Side-chain replacements in a minibinder against a bacterial four helix bundle protein

Target, a bacterial four helix bundle protein: MVTKRSIVQDMAIKFALEIISLYKFLVKEKEFVISKQLLKSGTSIGANISEALAGQSRKDFIAKMSISSKEARETKYWLFLLQESQLVKYDFTKEIAACDEIVRLLTAIVKTSQSTQN

Starting design, a 90-residue minibinder: MSMSKEEFIKALMALEAMLNIVLKAGQGMPIDDAKREIKEIAEKAGNGKAKEYSDLLVRFLDLLKAGKNDEATEVLFEVFTDVPEEVKKQ

Computed backbone of the complex, before any changes:
């Protein structure tokens, strides 16, 4: 069985790995609350994309991509809070930018997919 | 991952831009203008993956213009599933 991941899934996996690495750092710095939320939402982005790509229904695809988009927005919120609160001394600019790219792309995917439904 | 990080980012940025042009076409932008802009985005990206997305999205717009909405939807889905190159030649 040959299964290829889309560029969108690859983007989400790369981001999830960055979030896992960031989670380990935050835990080491004794930040245990926001880091758990970040880990859950940040890794759910790719999980929901994977579900969308495995489905055959256009409605299921849109639903799963929409959930992934919401998870990306939640992840951006947690990263923004960490950056602004200074609970941990770290520059989250790179992670915020990567998350924002994911939010923009997923938004475009959902909107274009919705525009083809009649 | 077979792409460099730079090429990967270029492909993602190009795809986002092209999808926003598709949305403008649905809001009244003439389809021929949308096709031209999508092709320009791919040319400026200089990226094989961006070219693949451009070809698919141009075909999507042609199918919509012809009233073939189900076929157009299948092409849009193909953009997101990244079909292997050998399959595309058929």

The site joined three stretches of the target: Lys4 to Lys14, a patch around Leu53, Arg58 and Phe61, and the C-terminal helix. Binder helix 1 lay against the first and last of these, while helix 4 and the following loop covered the middle patch. All structures and changes in binding described here were computed, not measured. Each variant was compared with its parent, the best design up to that point.

The F8K variant looked like a better binder than the starting design in the prediction. In binder helix 1, Phe8 had rested against target Ile7, Asp10, Met11 and Lys14. Lysine kept the Ile7 contact and formed a salt bridge with Asp10, while binder Leu12 gained contacts with target Val8 and Leu105. A positive tip probably suited the neighbouring acid better than a ring did. This variant became the parent.

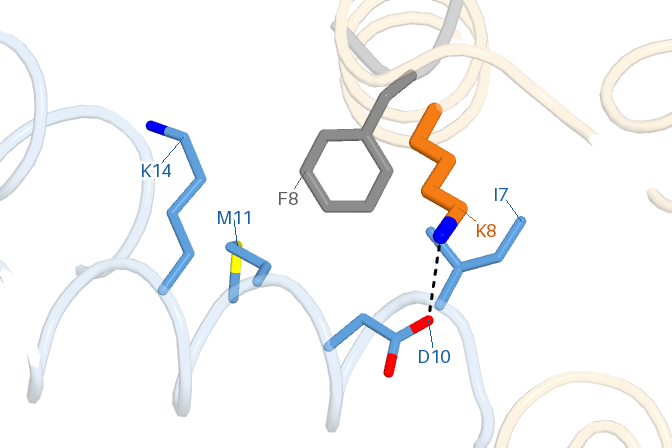
F8K, with the old side chain gray, the new one orange, and target Ile7, Asp10, Met11 and Lys14 blue. Throughout, dashed lines are the polar contacts of just the one model drawn; the text counts only contacts that most of the models share.

M1S seemed to leave predicted affinity where it was. Neither methionine nor serine at the binder's N-terminus held a lasting contact with the target, and the parent was retained.

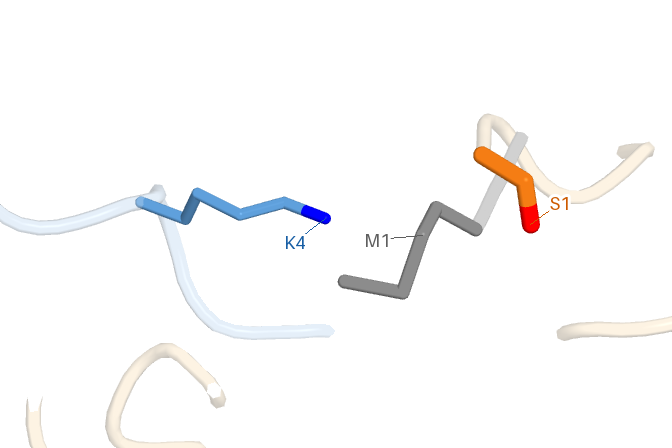
M1S, shown with target Lys4.

With N69Q+T73S+E74D+T81V swapped in, the binder ended up far stronger in the model. In helix 4, Ser73 kept threonine's hydrogen bond to target Arg58 with less bulk, and Asp74 made a salt bridge to Arg58 that Glu74 had lacked in the parent. Gln69 only grazed the target's C-terminus. In the following loop, Val81 met target Leu53 as threonine had, but with a wholly nonpolar side chain. Better pairing at Arg58 and Leu53 was a plausible cause, though no single replacement could be credited. All four were carried forward.

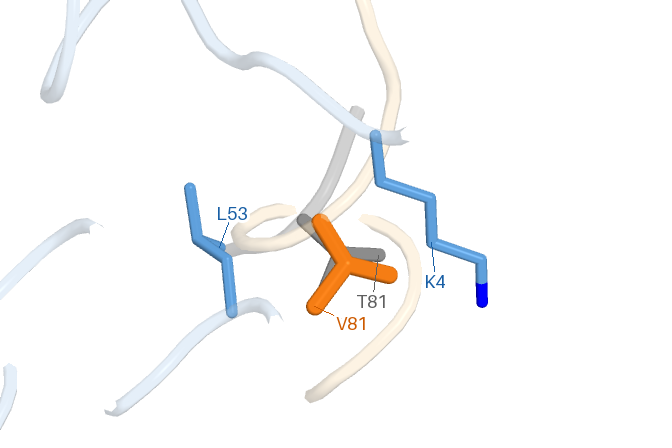
T81V beside target Lys4 and Leu53.

For the modelled complex, F60H was an affinity-enhancing change. Phe60 in binder helix 3 had leaned on target Thr116, which histidine hardly reached, and binder Phe80 lost its backbone hydrogen bond to target Ser6. These contacts did not explain the gain. His60 joined the parent.

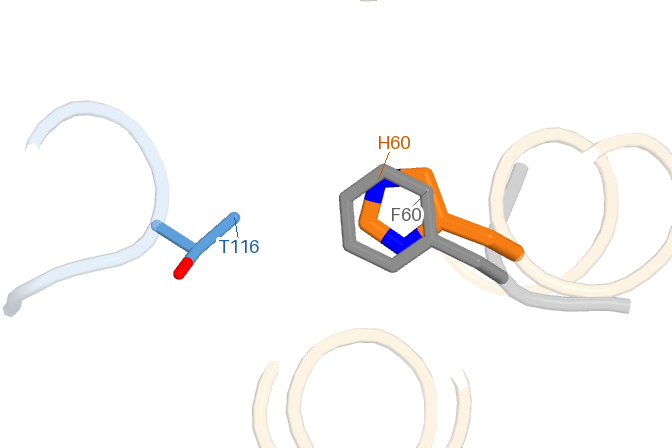
F60H near target Thr116.

The I9K+M13R+S73Q+F77L variant was compared with the parent, and its predicted binding was judged worse. Binder Arg13 formed a salt bridge with target Glu101, but Lys9 gave up isoleucine's contact with target Met11. Gln73 lay against target Arg58 and Thr116 without serine's hydrogen bond. Binder Phe77 had touched target Arg58, Phe61 and Ser113, whereas leucine reached only Phe61. The losses apparently outweighed the new charge pair, and the set was dropped.

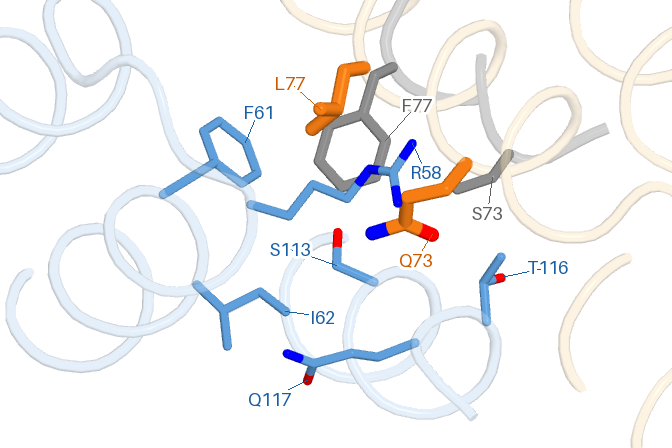
S73Q and F77L among target Arg58, Phe61, Ser113 and Thr116.

The F77Y variant looked like a worse binder than the parent in the calculation. Tyrosine stayed on target Phe61 but lost Arg58 and Ser113, and binder Met13 came away from target Glu101. Accommodating the hydroxyl may have shifted the ring in this background. The parent kept Phe77.

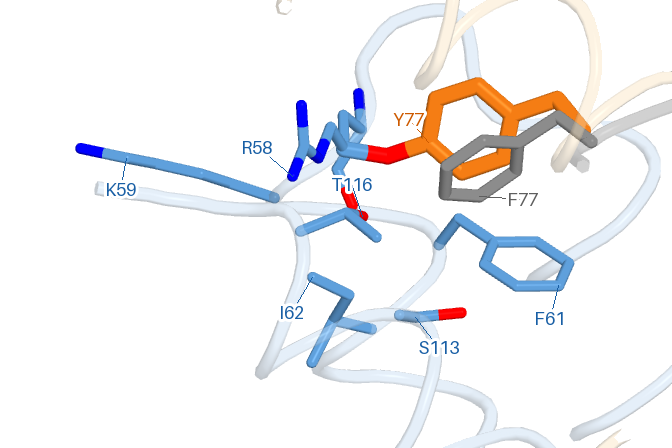
F77Y with target Arg58, Phe61, Ser113 and their neighbours.

It appeared that N20M+K49Q+D74E+D82Q left computed affinity lower. Binder Met20 settled against target Ala108, and Gln49 touched target Ile7 as lysine had. However, Glu74 lost the salt bridge to target Arg58, and Gln82 only brushed the stretch where aspartate had contacted target Lys4 and Ser6. Loosening two acidic contacts with basic parts of the target was a likely cost. None of the four was kept.

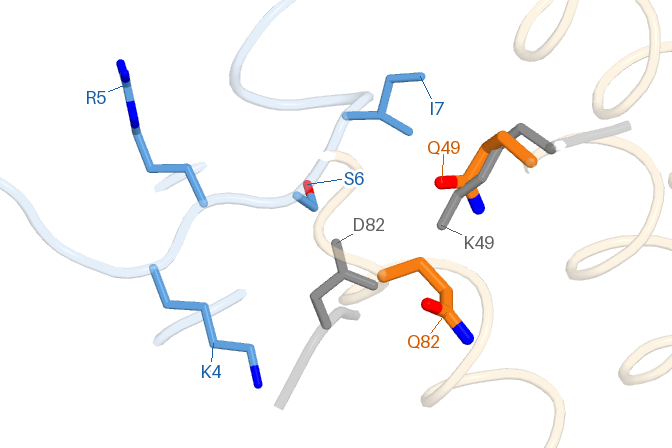
D82Q and K49Q along target Lys4, Arg5, Ser6 and Ile7.

Swapping in S73R gave a far weaker predicted binder. Serine's hydrogen bond to target Arg58 gave way to a positive charge close to that same arginine. The new side chain did hydrogen-bond to the backbone of target Thr116, but repulsion and added bulk probably dominated. Ser73 stayed.

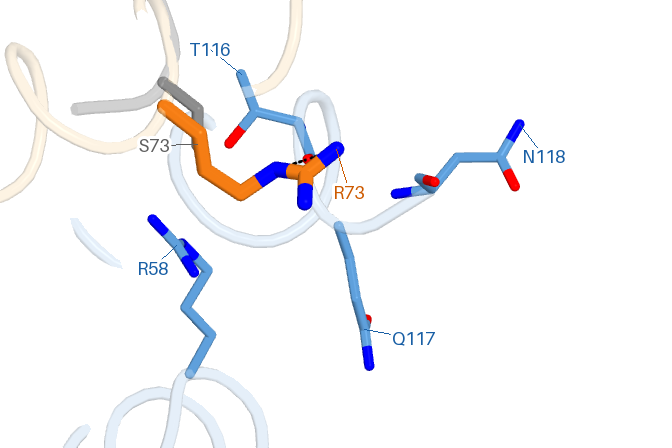
S73R beside target Arg58, Thr116, Gln117 and Asn118.

In the computed complex, K8F+H60F+S73T+D74E was a strongly affinity-reducing change. It restored four starting residues. Binder Phe8 regained its broad contact but lost the salt bridge to target Asp10, Phe60 returned to target Thr116, and Thr73 touched target Arg58 without a hydrogen bond. Glu74 did pair with Arg58 here, so loss of that bridge could not be blamed. The result supported the earlier replacements as a group, and they remained.

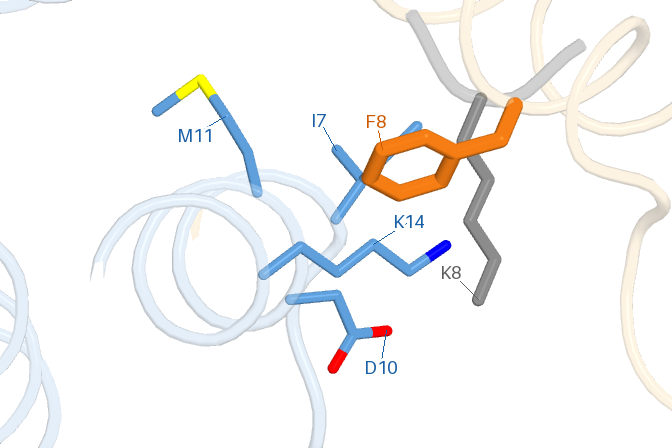
K8F against target Ile7, Asp10, Met11 and Lys14.

When I9R+L19Y+L23D+Y53E was weighed against the parent, its expected binding was judged far worse. No reliable bound arrangement emerged, so only the old contacts could be read. Binder Ile9 had covered target Met11, Leu19 had sat on target Ala108, Ile109 and Thr112, and Leu23 on target Lys111 and Thr112; Tyr53 had been marginal. Putting charges and a larger ring into this nonpolar face of helix 1 probably spoiled its fit. The variant was discarded.

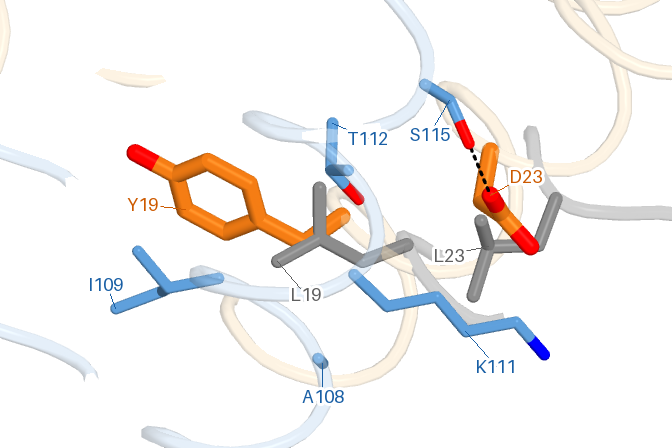
L19Y and L23D with target Ala108, Ile109, Lys111, Thr112 and Ser115.

The V58I+D74Q+L76V+V81K variant looked like a far worse binder in the model, and could not be placed on the target with confidence. Binder Val58 had made no lasting contact. The other replacements removed the charge that paired with target Arg58, shortened the leucine lying on target Thr112 and Thr116, and put a charge where valine had met target Leu53. Any of these might have contributed, and the parent stood.

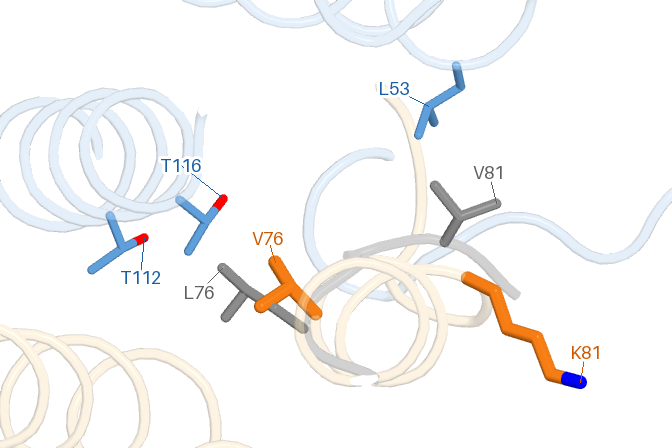
L76V and V81K, laid onto the parent's pose, with target Leu53, Thr112 and Thr116.

L15S seemed to leave predicted affinity far lower. Leu15 in binder helix 1 had pressed against target Leu105, and with serine there the complex had no dependable geometry. Since only one residue changed, this leucine pair was probably a hydrophobic anchor that a small polar side chain could not supply. Leu15 was retained.

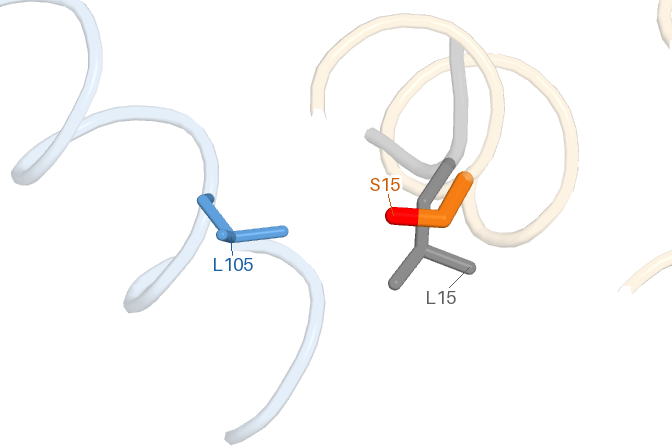
L15S opposite target Leu105.

With L23Q swapped in, the binder ended up weaker by prediction. Glutamine preserved leucine's contacts with target Lys111 and Thr112 and added hydrogen bonds to Thr112 and the backbone of target Ala108. Those bonds may not have repaid the cost of taking an amide out of water. Leu23 stayed.

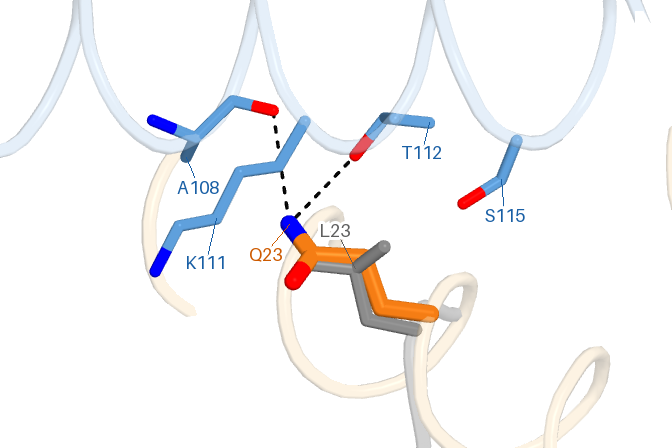
L23Q with target Ala108, Lys111, Thr112 and Ser115.

For the complex as modelled, K5D+M13R+G26N+F77Y was an affinity-enhancing change. Binder Asp5 touched target Lys14 as lysine had, exchanging a like charge for an opposite one, though without a salt bridge. Arg13 turned methionine's contact with target Glu101 into a salt bridge, and Asn26 hydrogen-bonded to target Ser115 where glycine had made no steady contact. Tyr77 held target Arg58 and Phe61 but lost Ser113. F77Y alone had been unfavourable, so the helix 1 replacements were the likelier source of the gain, although none was isolated and M13R had also appeared in a losing set. This variant became the parent.

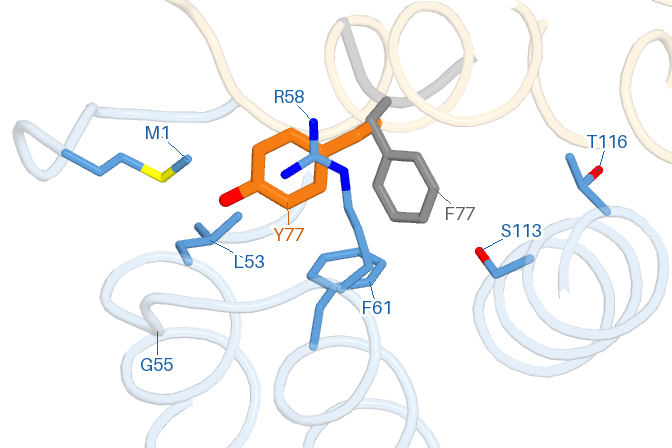
F77Y among target Leu53, Arg58, Phe61, Ser113 and Thr116.

M1S was assessed against this new parent, and its predicted binding was judged about equivalent. Binder residue 1 again had no stable hold on the target with either side chain, so Met1 remained.

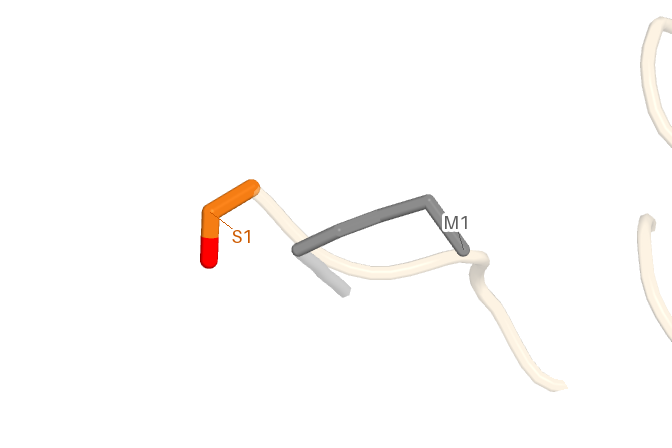
M1S, with the parent laid onto the variant's pose and no target residue close enough to draw.

The L12I+L19P+Y77S+F80W variant looked like a far worse binder in the prediction, which found no convincing way to seat it. Binder Leu12 had spanned target Ile7, Val8, Met11 and Leu105, Leu19 had lain on the target's C-terminal helix, and Tyr77 and Phe80 had both met target Phe61. Proline probably distorted helix 1, while serine removed one ring and tryptophan enlarged the other. These effects could not be separated, and the set was dropped.

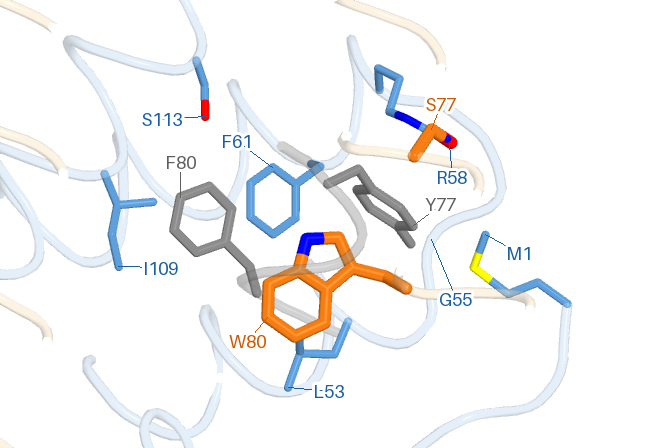
F80W and Y77S, laid onto the parent's pose, with target Leu53, Arg58, Phe61, Ile109 and Ser113.

It seemed that K8Y+L19F+N20R+F80A left modelled affinity far lower. Binder Tyr8 hydrogen-bonded to the target backbone at Ile7 and Met11 but forfeited the salt bridge with Asp10. Binder Phe19 kept leucine's partners, and Arg20 only skimmed the surface. Ala80 still touched target Phe61 but no longer reached Ile109, and binder Leu12 lost target Val8 and Leu105. The missing charge pair and thinner hydrophobic packing probably outweighed the added hydrogen bonds. The parent was kept.

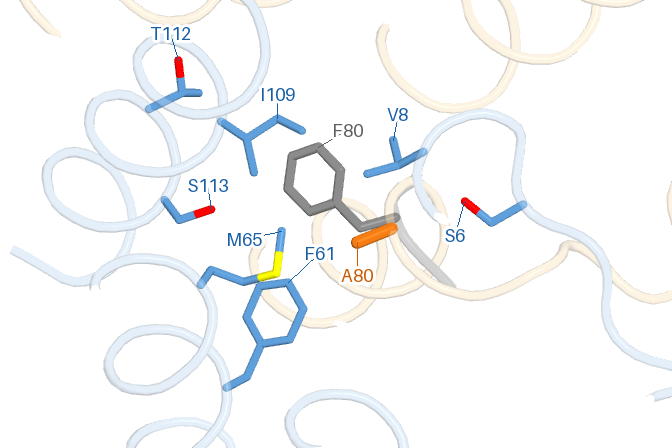
F80A among target Ser6, Val8, Phe61, Met65 and Ile109.

The best design overall was K5D+F8K+M13R+G26N+F60H+N69Q+T73S+E74D+F77Y+T81V. It was predicted to bind far better than the start, with a confidently modelled interface.

Final sequence: MSMSDEEKIKALRALEAMLNIVLKANQGMPIDDAKREIKEIAEKAGNGKAKEYSDLLVRHLDLLKAGKQDEASDVLYEVFVDVPEEVKKQ

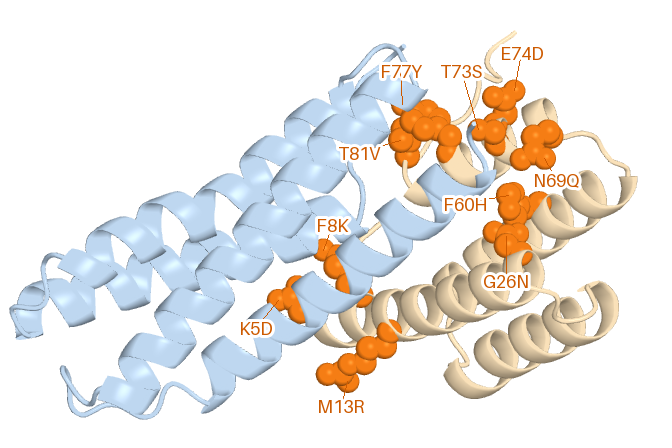
The final complex, with the target pale blue, the binder pale orange, and side chains that differ from the start as orange spheres.

The predictions favoured a hydrophobic centre, with binder leucines at 12, 15, 19 and 23 running from target Ile7 and Met11 across Leu105 to Thr112. Single replacements supported Leu15 and Leu23 most directly. Beside this strip, the better designs kept Leu76 on target Thr112, Phe80 on target Phe61 and Ile109, Val81 on target Leu53, and an aromatic ring at 77, where tyrosine alone was less favourable than phenylalanine.

Around that centre, the predictions favoured complementary charge: binder Lys8 for target Asp10 and, on evidence from combined replacements, Asp74 with a small Ser73 for target Arg58, and possibly Arg13 for target Glu101. Binder Glu16 paired with target Arg104 but was never varied, and His60 was preferred to phenylalanine for no evident reason. The changes to avoid were polar or charged residues in the leucine strip, a positive charge beside target Arg58 and, less certainly, proline in helix 1 or loss of the rings facing target Phe61. Extra hydrogen bonds alone did not ensure better predicted binding.